User: A tyrosine lies between the two active-site cysteines of my target, a bacterial glutaredoxin. How do changes to a nanobody facing that site play out?

The target is: MKKFTIYTTNVCPYCVRAKALFDRKGFAYDELNAEDAKIREEMLAKSGGMRTVPQIFLGHIHIGGCDELYALEKDGKLDGMVEG

The starting nanobody is: EVQLVESGGGLVQPGGSLRLSCAASGRIDSSYFVAWYRQAPGKGRELVAGINLKVGGSYADSVKGRFTISRDNAKNTLYLQMNSLRPEDTAVYYCVATRGGIRGAVPPLEEDFDYWGQGTLVTVSS

Computed backbone of the complex, before any changes:
Amino acid sequence: MKKFTIYTTNVCPYCVRAKALFDRKGFAYDELNAEDAKIREEMLAKSGGMRTVPQIFLGHIHIGGCDELYALEKDGKLDGMVEG
Amino acid sequence: EVQLVESGGGLVQPGGSLRLSCAASGRIDSSYFVAWYRQAPGKGRELVAGINLKVGGSYADSVKGRFTISRDNAKNTLYLQMNSLRPEDTAVYYCVATRGGIRGAVPPLEEDFDYWGQGTLVTVSS
């Protein structure tokens, strides 16, 4: 199964919501805190300049934010992406 | 276009409670992330709680379980209920807001918030 990377901050309601989906589905993820300047610079580079959190990646695929993640789950696509 | 005015600060003993209010002059709908920063004397600002109407609240570990952020939609007012106050909670508390922040805006660096109140002082001391 592929592993997510999620960029977060300490106070972020949508970050909490995205991680809740990961936890409910049993998906593995690494959490990187973008309050650290180097982590924020990495997030900007990988997201093509997006400054917002959460930023969610599955391997090299940029999922987007919390809304994009939940849309994939609603459409039933997320399990296949994690396994594929 | 949005103005934020804090109130409710004051002097309280350790273990006490206060409720801070943030009255907004413009409409704060579900497109806004609204939050509370604090700044203790001689220290940088710390984001302690934030809320979006559709998703709910989030809290820094230092205040989790003690502080509750909420909103009165009828009065366009946000609240920070602070319980079990400690001397280290002494700070100026600022209400802040940004549009679009909830769908992906970093609640983030202080520079990313569009609207700031003037602050209300909370002192926790014997």

Advisor: All structures and outcomes here are computed, not measured. Each round is compared with the incumbent, the best design so far. Numbering is sequential along each chain, not by antibody convention.

User: Does S to V at position 58, in CDR2, reduce binding?

Advisor: Yes, predicted binding falls sharply. S58 rests against the target's V11, C12 and P13 and hydrogen-bonds to the C12 backbone. The variant cannot be placed reliably, so crowding by the branched valine is only a guess.

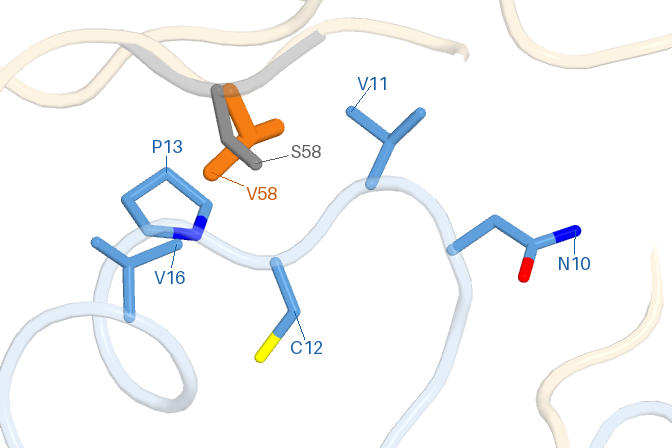
S to V at position 58, overlaid on the earlier pose near target V11, C12 and P13, with the old side chain gray, the new orange and the target blue. Each close-up shows one of several predicted models, with close polar atoms joined by dashes; only those that persist from model to model count as bonds in the text.

User: Is binding gained or reduced with G to W at position 50, also in CDR2?

Advisor: Reduced, by the prediction. G50 grazes the target's V11 and P13. Tryptophan may not fit there, though its pose is too uncertain to tell.

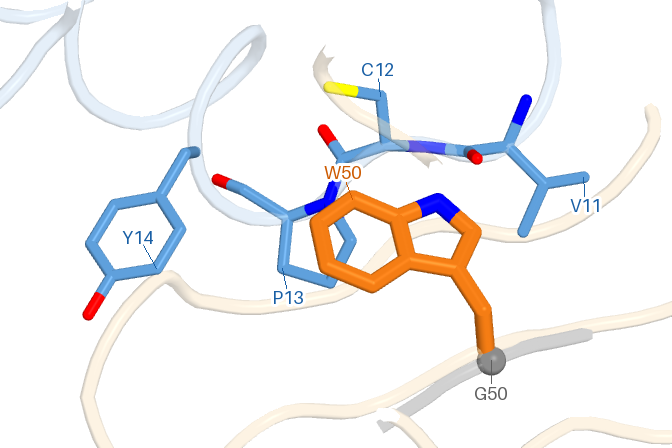
G to W at position 50, overlaid on the earlier pose near target V11 and P13.

User: With I to L at position 102, in CDR3, would the nanobody lose grip?

Advisor: No, its predicted grip stays about the same. Isoleucine brushes the target's Y14, and leucine brushes Y14 and D67, suggesting a peripheral position. The start remains the incumbent.

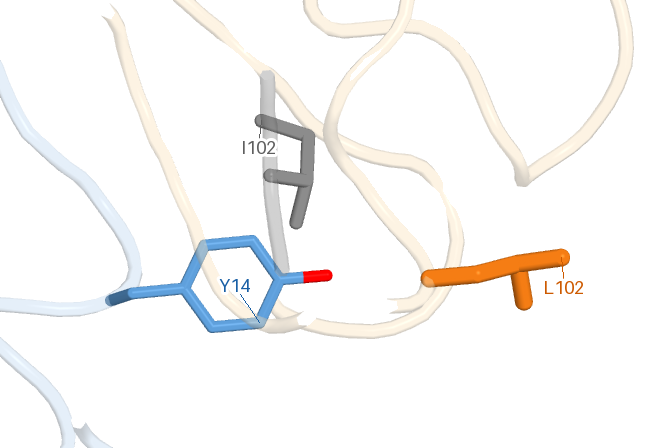
I to L at position 102 near target Y14, with the old binder overlaid on the new pose.

User: Does P to F at position 108, in CDR3, reduce binding?

Advisor: No, it greatly increases predicted binding. Proline hardly reaches the target's T9, whereas phenylalanine nestles among T9, A34, R40, M43, T52 and V53, apparently filling a partly hydrophobic pocket. The binder's R103 also gains a salt bridge to target E68. This becomes the incumbent.

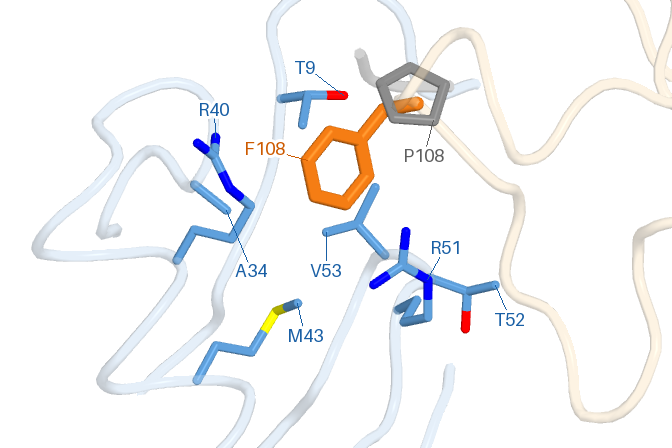
P to F at position 108 among target T9, A34, R40, M43, T52 and V53.

User: Is binding gained or reduced with F to V at position 33, in CDR1?

Advisor: Greatly reduced, in the prediction. F33 lies against the target's P13, while valine meets Y14 instead. Binder contacts shift elsewhere: F108 trades target A34 for R51, V106 loses Y14, and L109 loses R40. Aromatic rings stack well on proline, which may steady the whole interface.

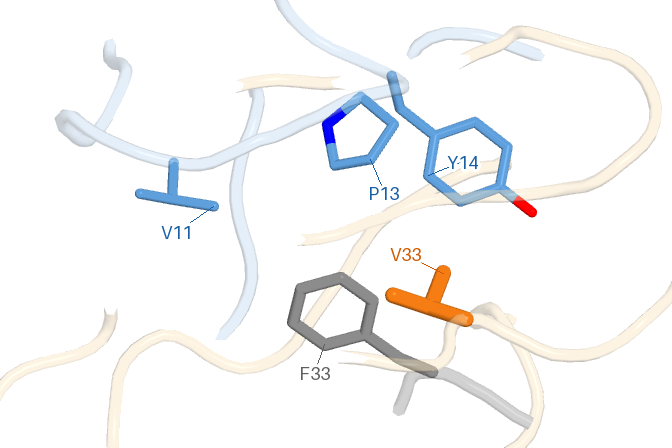
F to V at position 33 near target P13 and Y14.

User: Would A to N at position 105, in CDR3, loosen the grip?

Advisor: No, the modelled grip holds. Both residues touch the target's T52 and V53. Asparagine adds a hydrogen bond to the P54 backbone, perhaps only repaying the cost of shedding water. The incumbent stays.

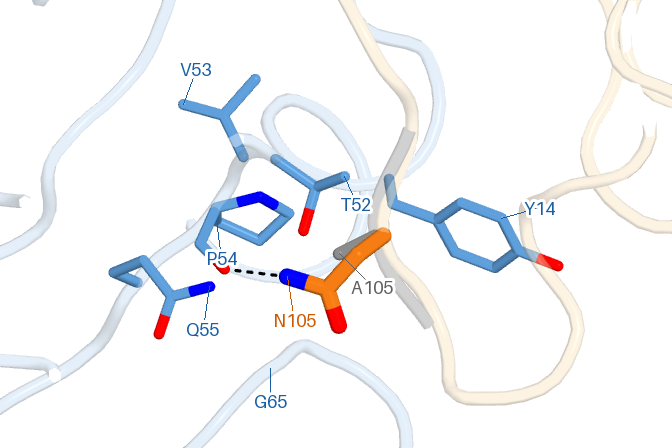
A to N at position 105 near target T52, V53 and P54.

User: Do S to A at position 58 and G to L at position 100 together reduce binding?

Advisor: No, they increase predicted binding. A58 stays against the target's V11, C12 and P13 without serine's hydrogen bond, so small size may matter more than that bond. In CDR3, L100 skims target Y14 where glycine has no lasting contact, while the binder's N52 leaves Y14. Neither change can be credited alone, and both carry forward.

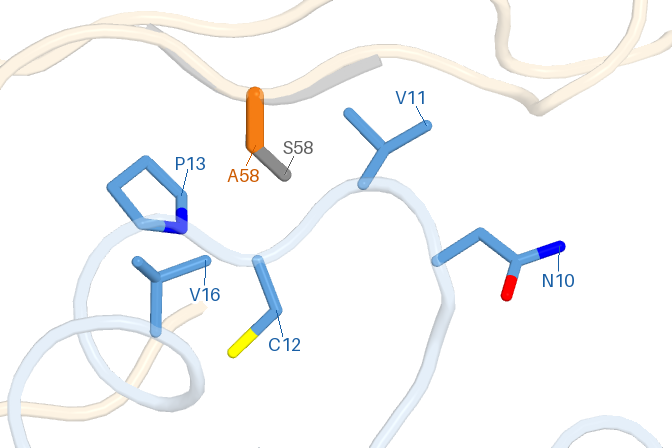
S to A at position 58 near target V11, C12 and P13.

User: Is binding gained or reduced with G to I at position 50?

Advisor: Predicted binding is much reduced. Isoleucine presses on the target's P13, which glycine only grazes. Other contacts form, but the binder's V106 loses target C12 and Y14. Together with tryptophan's result, this suggests that bulk here disturbs the fit.

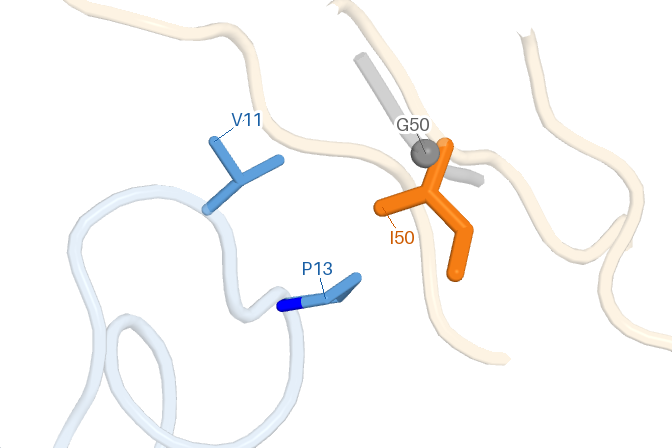
G to I at position 50 near target V11 and P13.

User: If A to M at position 105 were made, would the nanobody lose grip?

Advisor: No, its grip is expected to tighten. Methionine keeps alanine's contacts with target T52 and V53 and extends to M50, Q55, G64 and G65. Its long, flexible side chain probably covers surface that alanine and asparagine cannot. This is the new incumbent.

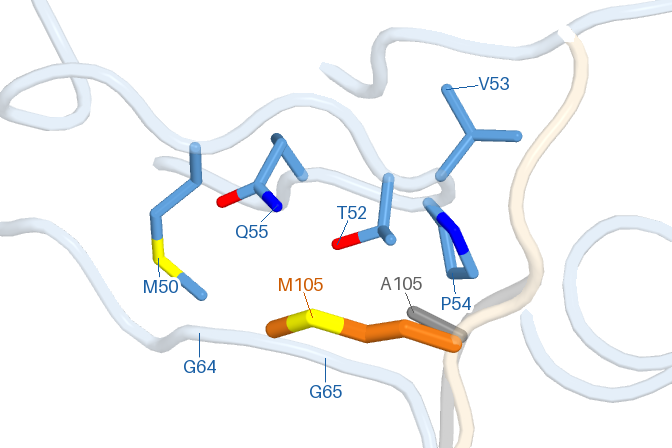
A to M at position 105 among target M50, T52, V53, Q55, G64 and G65.

User: Does M to G at position 105 reduce binding?

Advisor: Yes, computed binding drops steeply. Methionine's broad contact shrinks to faint touches on target Y14, T52 and V53, and the binder's R103 loses its backbone hydrogen bonds to C66 and D67. Glycine may both vacate the surface and slacken the loop.

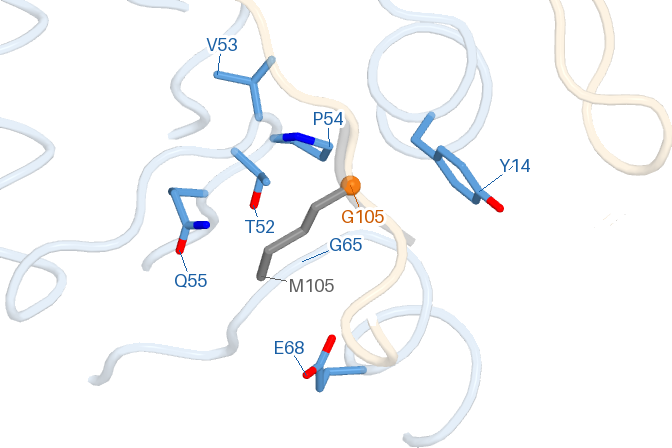
M to G at position 105 near target Y14, T52 and V53.

User: Is binding gained or reduced with G to N at position 104 plus E to Q at position 111, both in CDR3?

Advisor: Strongly reduced, by the prediction. G104's backbone hydrogen-bonds to the target's C66 and D67. Asparagine bonds to D67 and leans on Y14, but loses C66, and neighbouring R103 loses its backbone bonds too. Neutral Q111 gives up the salt bridge to target R51. This round cannot apportion the blame.

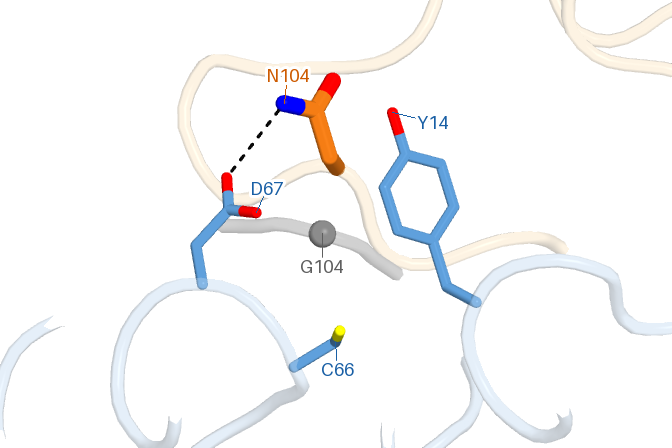
G to N at position 104 near target Y14, C66 and D67.

User: Would R to P at position 103 with M to A at position 105 loosen the grip?

Advisor: Yes, the modelled grip loosens. R103 bonds to the backbone of target C66 and D67 and pairs with E68. Proline, lacking both a charge and a backbone NH, merely brushes D67 and E68. Alanine gives up methionine's reach, and the binder's V55 loses target R17. Either change could be responsible.

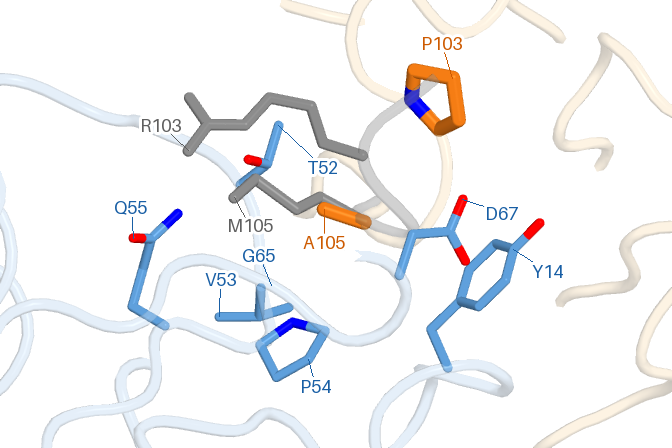
R to P at position 103 and M to A at position 105 near target T52, V53 and D67.

User: Does D to W at position 112, in CDR3, reduce binding?

Advisor: Yes, the predicted loss is large. Tryptophan lies against the target's R51 but cannot replace aspartate's salt bridge. The binder's E111 also loses its bridge to R51, and L109 parts from target R40.

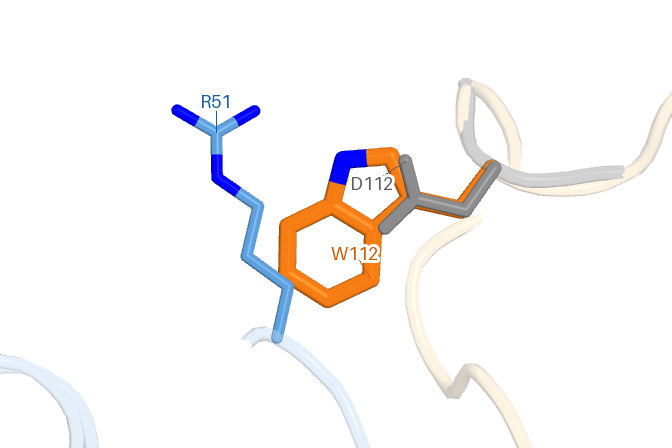
D to W at position 112 beside target R51.

User: Is binding gained or reduced with F to I at position 33?

Advisor: Sharply reduced, in the model. Like valine, isoleucine exchanges the target's P13 for Y14, and here the binder's R103 loses its backbone bonds and its packing against target E68. A branched hydrophobic side chain seems a poor substitute for the ring.

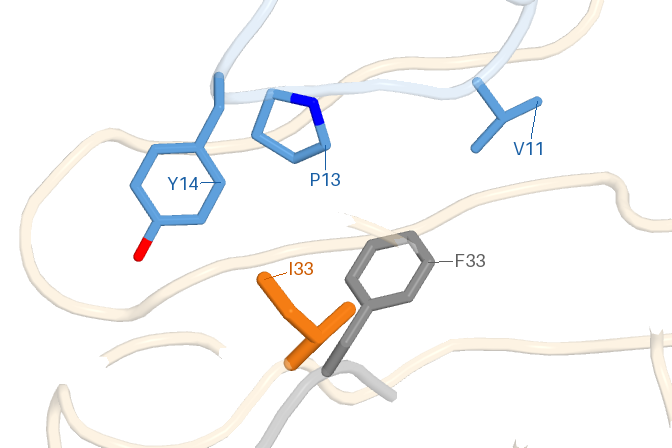
F to I at position 33 near target P13 and Y14.

User: With D to Q at position 112, would the nanobody lose grip?

Advisor: Yes, its grip is predicted to loosen. The salt bridge to target R51 gives way to a hydrogen bond with that residue's backbone. Both neutral replacements fall short, which points to the charge.

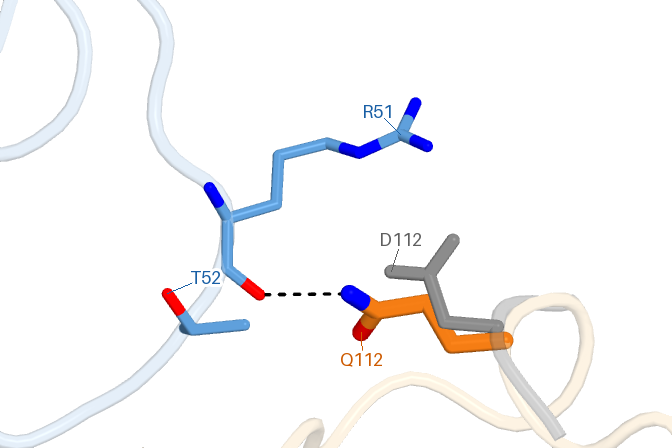
D to Q at position 112 near target R51 and T52.

User: Does G to L at position 104 reduce binding?

Advisor: Yes, predicted binding falls a long way. Leucine contacts the target's Y14 and D67 and keeps glycine's bond to D67, but loses the one to C66. As with asparagine, the binder's R103 loses its backbone bonds, suggesting that a side chain here keeps the loop from lying close.

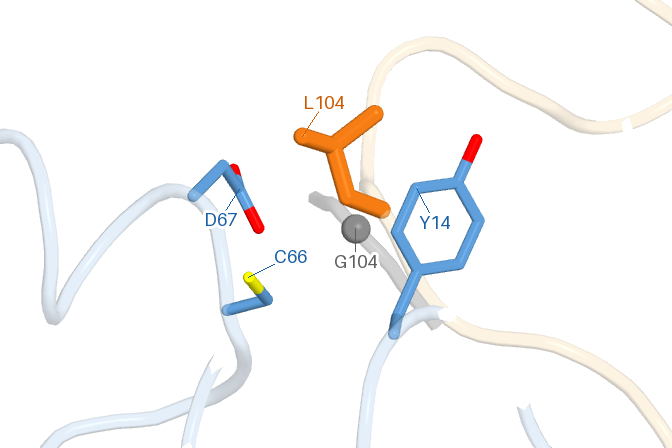
G to L at position 104 near target Y14, C66 and D67.

User: Which design is best overall?

Advisor: The incumbent, with S to A at position 58, G to L at position 100, A to M at position 105 and P to F at position 108. It is predicted to bind far better than the start, with a confidently modelled interface.

Its sequence is: EVQLVESGGGLVQPGGSLRLSCAASGRIDSSYFVAWYRQAPGKGRELVAGINLKVGGAYADSVKGRFTISRDNAKNTLYLQMNSLRPEDTAVYYCVATRLGIRGMVPFLEEDFDYWGQGTLVTVSS

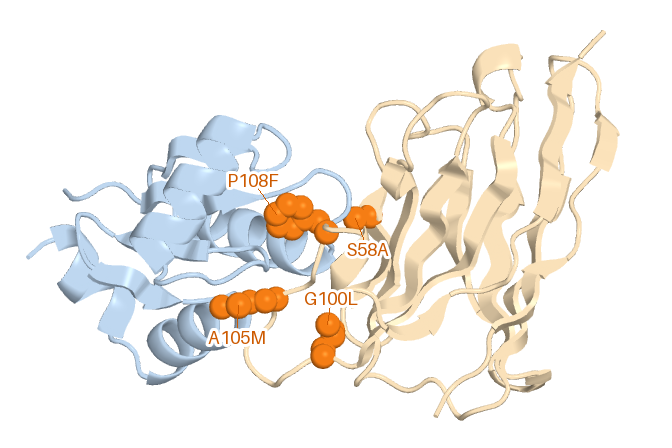
The final complex, with the target pale blue, the binder pale orange and side chains that differ from the start as orange spheres.

User: What does this target want from a binder?

Advisor: The predictions favor large hydrophobic side chains at two CDR3 positions: phenylalanine at 108, in the pocket around target M43 and V53, and methionine at 105, reaching toward Q55 and G64. Between them, the binder's V106 pairs with the backbone of target V53.

They also favor arginine at 103 and glycine at 104 against target C66 to E68, and acidic residues at 111 and 112 facing R51, although 103 and 111 are only changed alongside other positions. Around target P13, they favor an aromatic ring at binder position 33, glycine at 50 and a small residue at 58.

They disfavor added bulk at 50, 58 or 104, swapping the ring at 33 for a branched chain, stripping the side chain from 105, and removing the charge at 112.